Engineer: The target is a Lysinibacillus protein with an IS200-like transposase domain. The site spans several strands, nearby loops and part of a helix.

Target: MENLNEPIQVIYYIVFVTRYKRAIFADKEATDLVKSALSNTQEKGILQINSLDIGDCYINLVCNCEPSKSPNQIVSILKRASYQAILKKMPSLNSLWARNVILRTFPISSNELDDFLMTIKRRG

Starting 67-residue minibinder: GPALAAPLPGLPPPEPGIWYIRVRPDPEIRIPVLRFDDKRVALAWVEHRPEYMEKEDREAALKALRQ

Predicted structure:
């Protein structure tokens, strides 16, 4: 009788930009640490990362998530995991991410990404 | 009709098979409106997210989605 298991999943398109647009991910070790940390947040049926595009100062990801997790919870999970991972390489870093985040349930265009990047301060 | 669009300024025009959900401004997350192409997903999202929508917007969305 358990022939159909079609749990509802929400697809989120999320962009994080590094604070001050620091080129954190120009460093391969930093990139690998964050990739691994984000991969480790995955839980089958709860949160799965479908794609991960990492630029020098941003991460553009697509994930599936159960409806019971809110956008704020998802953002918090991902920000915390990536920040804790980067501290292994950069232990004095006070923050990794700029505060503002783009989150959509449809693809984020390259124009929208570029516009968002322009809103983030380069220096603090 | 424009149940999700007309009484809620700033929403795109209605499209067949597309549900737009207005979201309260959030100081951190930039999601003024969500777009769903699956009615079941839109309904599940709205049912779990009373805190993300004005009461009137949510009531209208639920009415449309539960038809």

Analyst: Structures and outcomes here are computed, not measured, with each mutation's effect inferred from how a model rates the predicted interface.

Engineer: What does aspartate in place of the binder's Arg35 do?

Analyst: It is predicted to diminish binding sharply. This strand arginine lies against target Phe106 and makes a backbone hydrogen bond to Thr105. Aspartate may suit the strand poorly, but no reliable pose emerges.

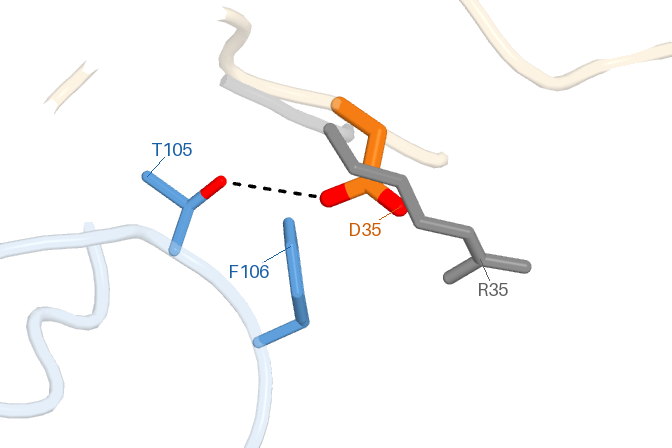
Aspartate (orange) in place of Arg35 (gray), with target Thr105 and Phe106 (blue). The close-ups each come from a single predicted structure, whose polar contacts are dashed; only those that persist from model to model count as bonds in the text.

Engineer: And aspartate in place of Glu28, with tyrosine in place of Trp45?

Analyst: That candidate is expected to be a much weaker binder. The shorter loop acid shifts its salt bridge from target Lys79 to Arg99. On the binder's helix, tyrosine meets target Pro71 but loses tryptophan's contact with Val10 and hydrogen bond to Tyr12. Either mutation could be responsible.

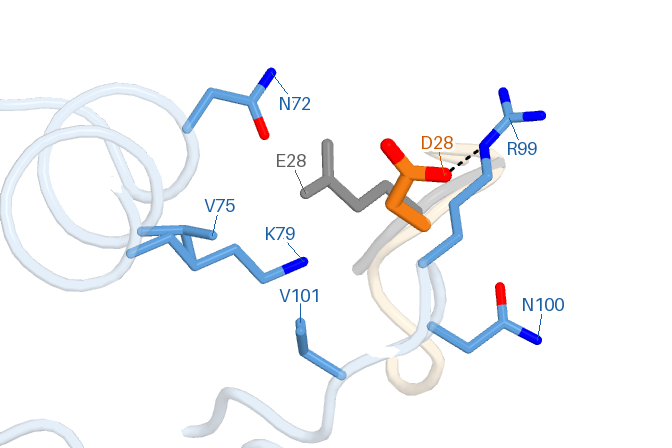
Aspartate in place of Glu28, with target Lys79, Arg99 and Val101.

Engineer: What about tyrosine in place of Asp26 and histidine in place of Phe36?

Analyst: Together they are predicted to diminish binding greatly. Originally, the loop aspartate hydrogen-bonds to target Asn72 and the strand phenylalanine rests on Thr105. The new complex is too uncertain to explain the loss.

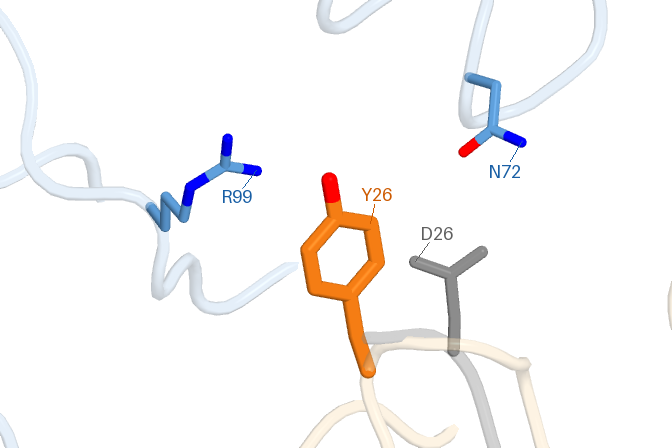
Tyrosine in place of Asp26, with target Asn72 and Arg99.

Engineer: Phenylalanine in place of Leu34, plus aspartate in place of Val41?

Analyst: A far weaker binder is expected, with no dependable placement. The leucine touches target Thr105, while the helix valine covers target Ile8 and Val10. Burying a charge there is probably costly, though that mutation isn't tested alone.

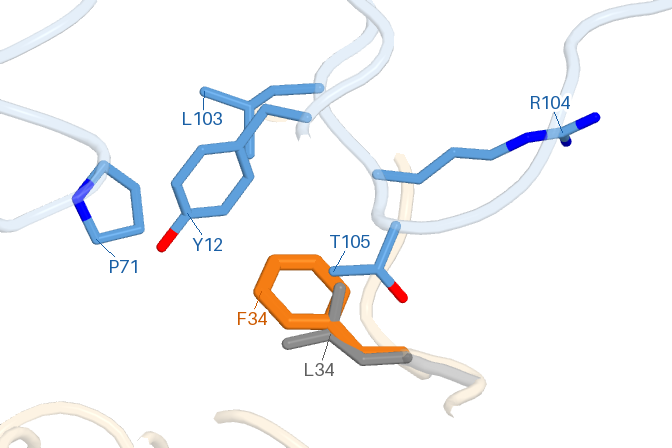
Phenylalanine in place of Leu34, with target Leu103, Arg104 and Thr105.

Engineer: How does asparagine in place of Tyr52 fare?

Analyst: Predicted binding is about unchanged, so the starting design stays. The loop tyrosine contacts target Ser70 and Pro71 and hydrogen-bonds to Asn72, whereas asparagine hardly reaches them. The contacts don't explain this tolerance.

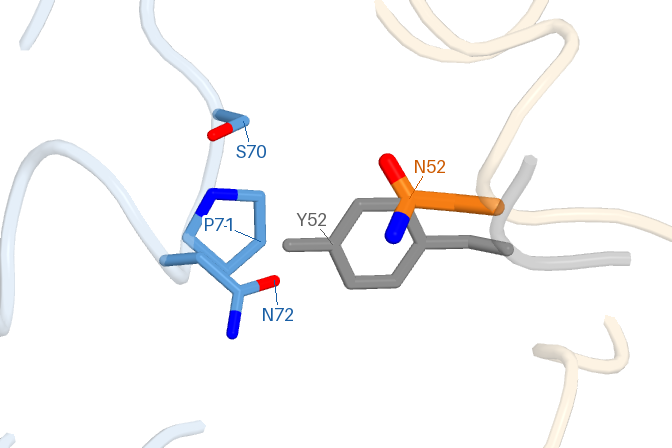
Asparagine in place of Tyr52, with target Ser70, Pro71 and Asn72.

Engineer: And asparagine in place of Arg30?

Analyst: It is predicted to boost binding and is carried forward. This loop position loses contact with target Asn100 but keeps its backbone bonds to Val101 and Arg104. It adds backbone pairing with target Leu103 and another hydrogen bond to Arg104. The smaller, neutral residue probably fits the strand's edge better.

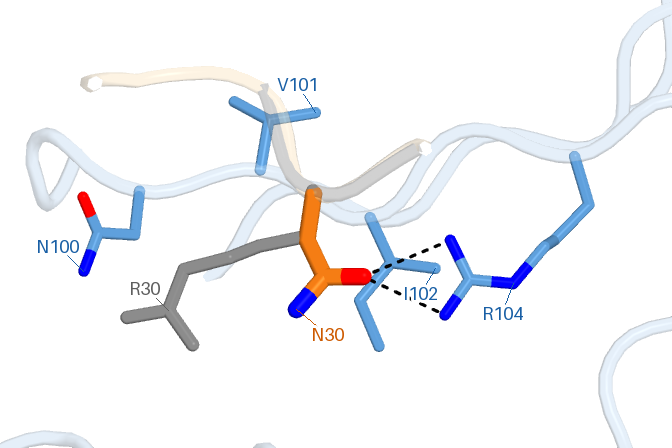
Asparagine in place of Arg30, with target Asn100, Val101 and Arg104.

Engineer: What of alanine in place of Leu4 and phenylalanine in place of Arg49?

Analyst: This is expected to be a stronger binder and becomes the best design so far. Phenylalanine trades arginine's hydrogen bonds to the target backbone for packing along the loop from Pro67 to Ser70. Binder position 4 has no lasting contact either way, so the ring is the likelier cause, though unproven.

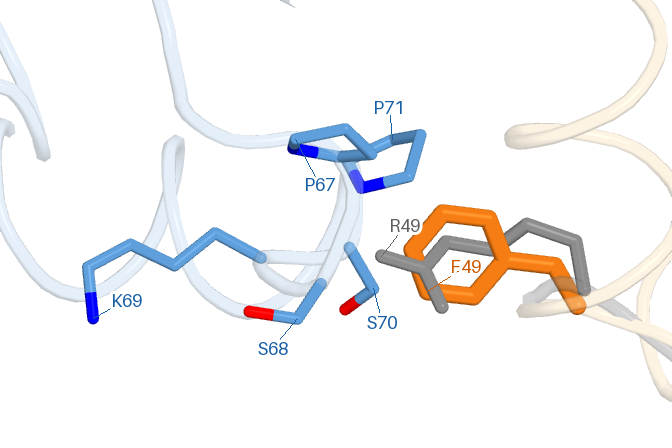
Phenylalanine in place of Arg49, with target Pro67 through Pro71.

Engineer: Phenylalanine in place of Val41?

Analyst: That is predicted to diminish binding severely. The ring keeps target Ile8 but loses Val10, and the binder's Ala44, His48 and Phe49 lose contacts with target Pro67 or Ser68. Its bulk may displace the helix.

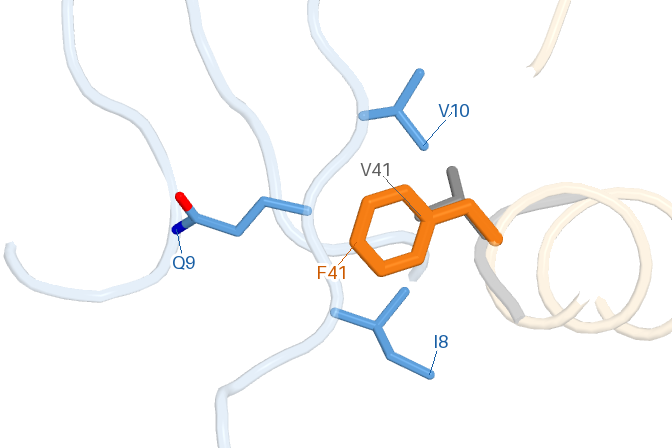
Phenylalanine in place of Val41, with target Ile8, Gln9 and Val10.

Engineer: What happens with isoleucine in place of Leu34?

Analyst: A weaker binder is expected. Both side chains touch target Thr105. Binder Ile31 loses target Pro71 while other packing appears, so the contacts offer no clear reason.

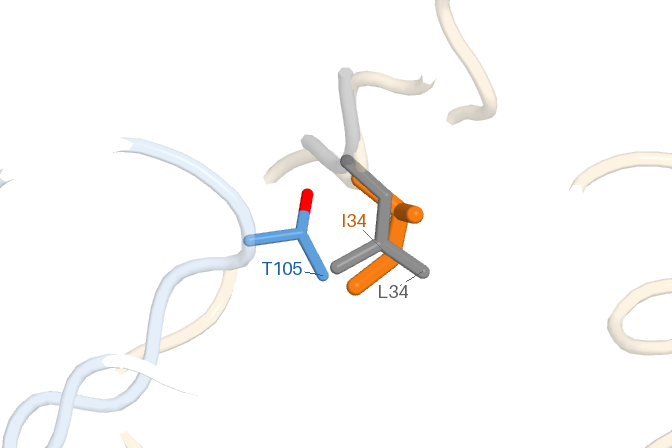
Isoleucine in place of Leu34, with target Thr105.

Engineer: Tyrosine in place of Arg40, with phenylalanine in place of Tyr52?

Analyst: The pair is predicted to diminish binding. Helix position 40 gives up target Ile8 and a hydrogen bond to Glu6's backbone, touching Met1 instead. Phenylalanine preserves packing but lacks the hydroxyl for bonding to target Asn72. Since asparagine is tolerated at binder position 52, losing those bonds may not be the cause.

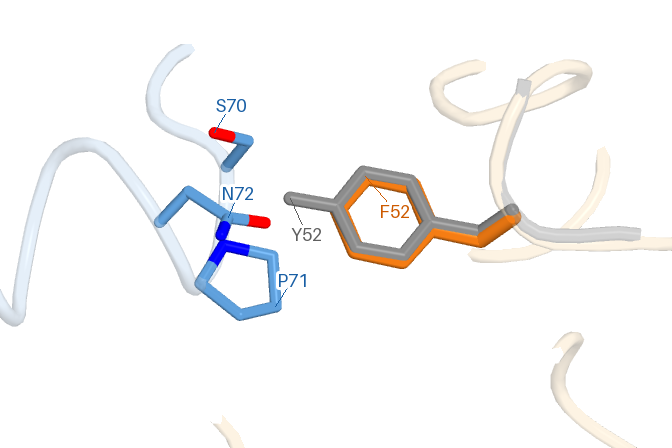
Phenylalanine in place of Tyr52, with target Ser70, Pro71 and Asn72.

Engineer: How about glutamine in place of Pro27 and threonine in place of Ile29?

Analyst: This candidate is expected to be a much weaker binder. Glutamine gains a hydrogen bond to target Arg99, but position 29 moves from target Pro71, Asn72 and Val75 to Val101 and Leu103. Binder Asn30 loses its backbone pairing. Removing a rigid proline and a hydrophobic anchor may reshape the loop.

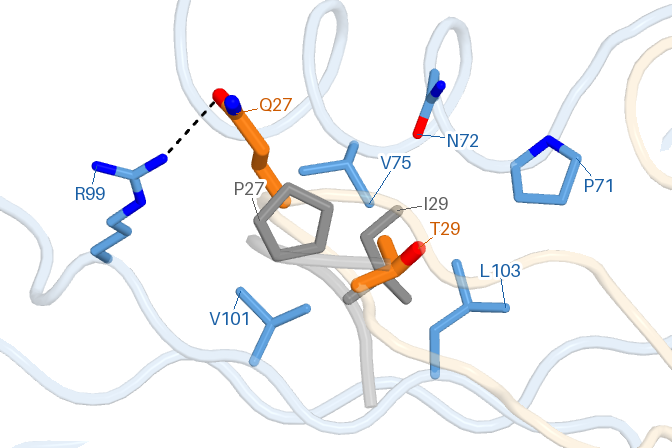
Threonine in place of Ile29 and glutamine in place of Pro27, with target Val75, Arg99 and Leu103.

Engineer: Asparagine in place of Asp26, and methionine in place of Ile31?

Analyst: They are predicted to boost binding, and both are kept. Asparagine hydrogen-bonds to target Asn72, which aspartate only grazes in the preceding design. Methionine retains target Pro71 and Leu103, perhaps fitting them more flexibly. Binder Glu28 swaps its salt bridge with target Lys79 for a hydrogen bond to Asn72. Neither mutation can take sole credit.

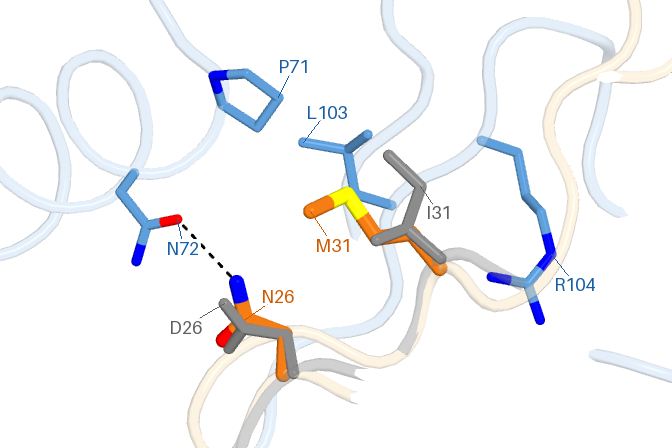
Methionine in place of Ile31 and asparagine in place of Asp26, with target Pro71, Asn72 and Leu103.

Engineer: And valine in place of Glu28?

Analyst: It is expected to give a weaker binder. Valine settles against target Pro71 and Leu103, and its backbone pairing moves from Val101 to Leu103. Binder positions 26, 28 and 29 all lose contacts with target Asn72, suggesting the loop slips.

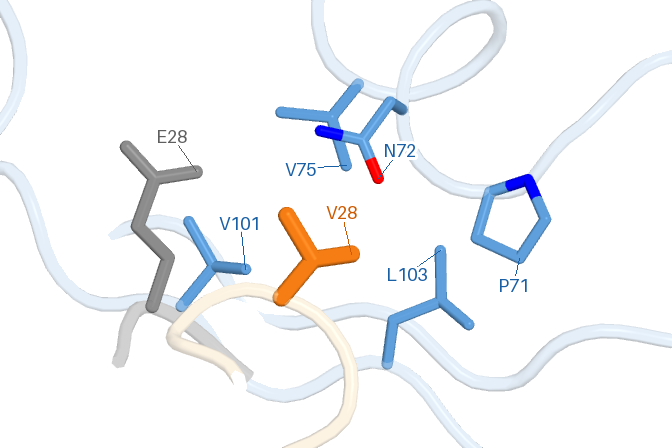
Valine in place of Glu28, the old binder overlaid on the new pose, with target Asn72, Val101 and Leu103.

Engineer: What does tyrosine in place of Asp37 do?

Analyst: Predicted binding stays level, and the mutation isn't kept. Neither residue at this loop position consistently touches the target.

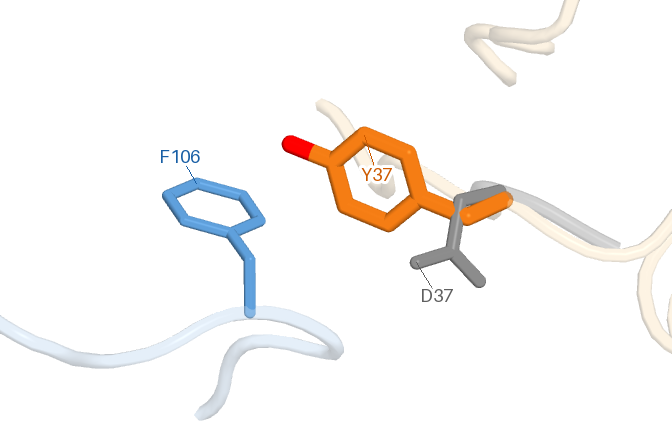
Tyrosine in place of Asp37, with target Phe106.

Engineer: Isoleucine in place of Met31, with glutamine in place of Arg35?

Analyst: These are predicted to diminish binding greatly. Isoleucine loses target Pro71, and binder Asn30 loses its hydrogen bonds to target Arg104. Glutamine preserves arginine's contacts, although the missing charge could matter.

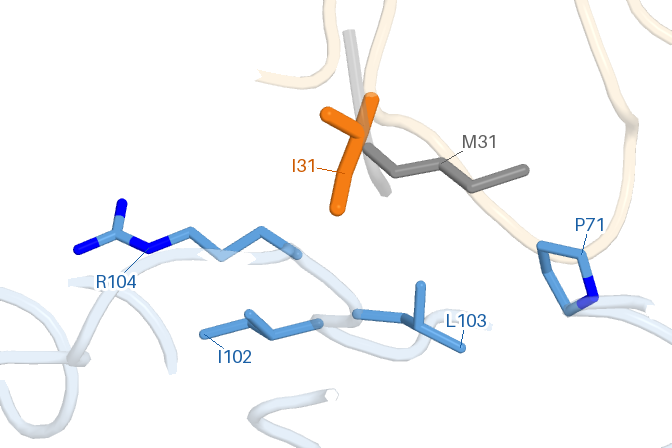
Isoleucine in place of Met31, with target Pro71, Leu103 and Arg104.

Engineer: Arginine in place of Glu28, again with glutamine in place of Arg35?

Analyst: A far weaker binder is expected. The new arginine loses glutamate's bond to target Asn72 and sits near Arg99, probably repelling it. Binder Asn30 loses backbone bonds to target Leu103 and Arg104. Glutamine again keeps the old contacts, but may share the blame.

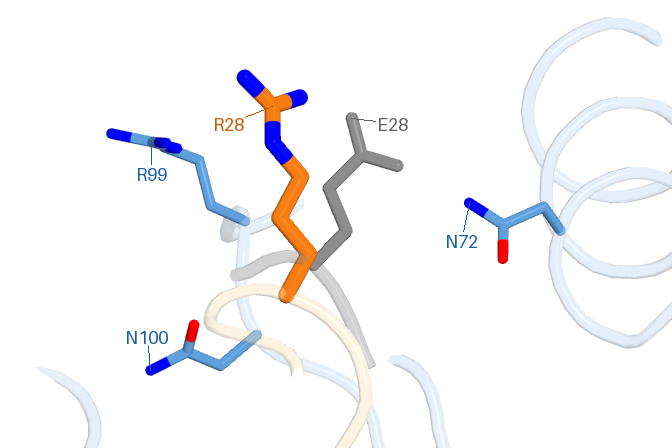
Arginine in place of Glu28, with target Asn72 and Arg99.

Engineer: What about valine in place of Ile29 and asparagine in place of Phe49?

Analyst: Binding is predicted to stay much the same, so neither is kept. Valine holds target Val75 and Leu103 but releases Pro71 and Asn72. Asparagine replaces the ring's broad packing with a hydrogen bond to target Pro67's backbone. That bond and new contacts from binder Tyr52 may compensate.

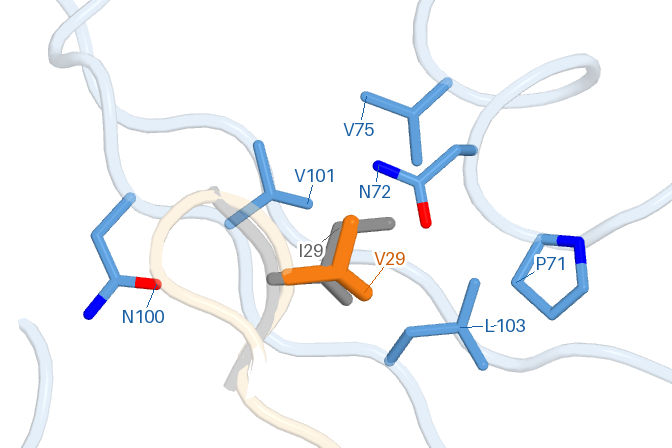
Valine in place of Ile29, with target Pro71, Val75 and Leu103.

Engineer: Which design is best overall?

Analyst: The one carrying Ala4, Asn26, Asn30, Met31 and Phe49. It is expected to be a much stronger binder than the start, with a confidently predicted interface.

Its sequence: GPAAAAPLPGLPPPEPGIWYIRVRPNPEINMPVLRFDDKRVALAWVEHFPEYMEKEDREAALKALRQ

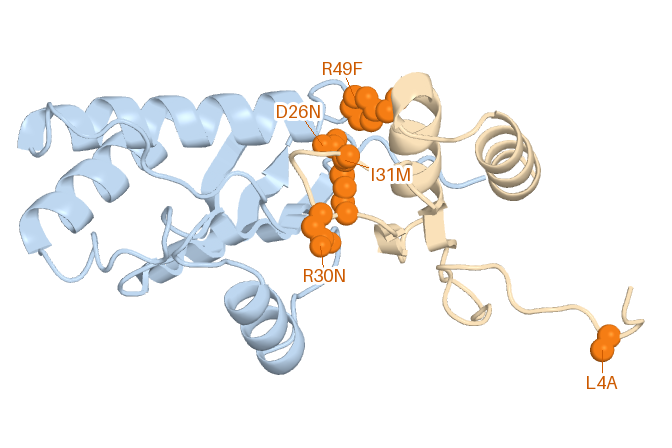
The final complex, with the target pale blue, the binder pale orange and the changed side chains as orange spheres.

Engineer: So what does this target want from a binder?

Analyst: The predictions favor a loop that pairs with the target's strand edge from Val101 to Arg104, helped by asparagine at binder position 30. Around it, the binder's polar Asn26 and Glu28 bond to target Asn72, while hydrophobic Ile29 and Met31 cover target Pro71 and Leu103. The binder's strand sets Leu34, Arg35 and Phe36 against target Thr105 and Phe106. Its helix offers compact, nonpolar Val41 to target Ile8 and Val10, and aromatic Trp45 to target Val10 and Tyr12. Rings at binder positions 49 and 52 cover target Pro67 through Asn72, though candidates with asparagine at either fare similarly.

In the binder, the predictions argue against bulk at 41, valine at 28, isoleucine at 34 and aspartate at 35. Less certainly, paired mutations warn against charge at 41, positive charge at 28, glutamine at 35, and replacing Pro27 and Ile29 together with polar residues.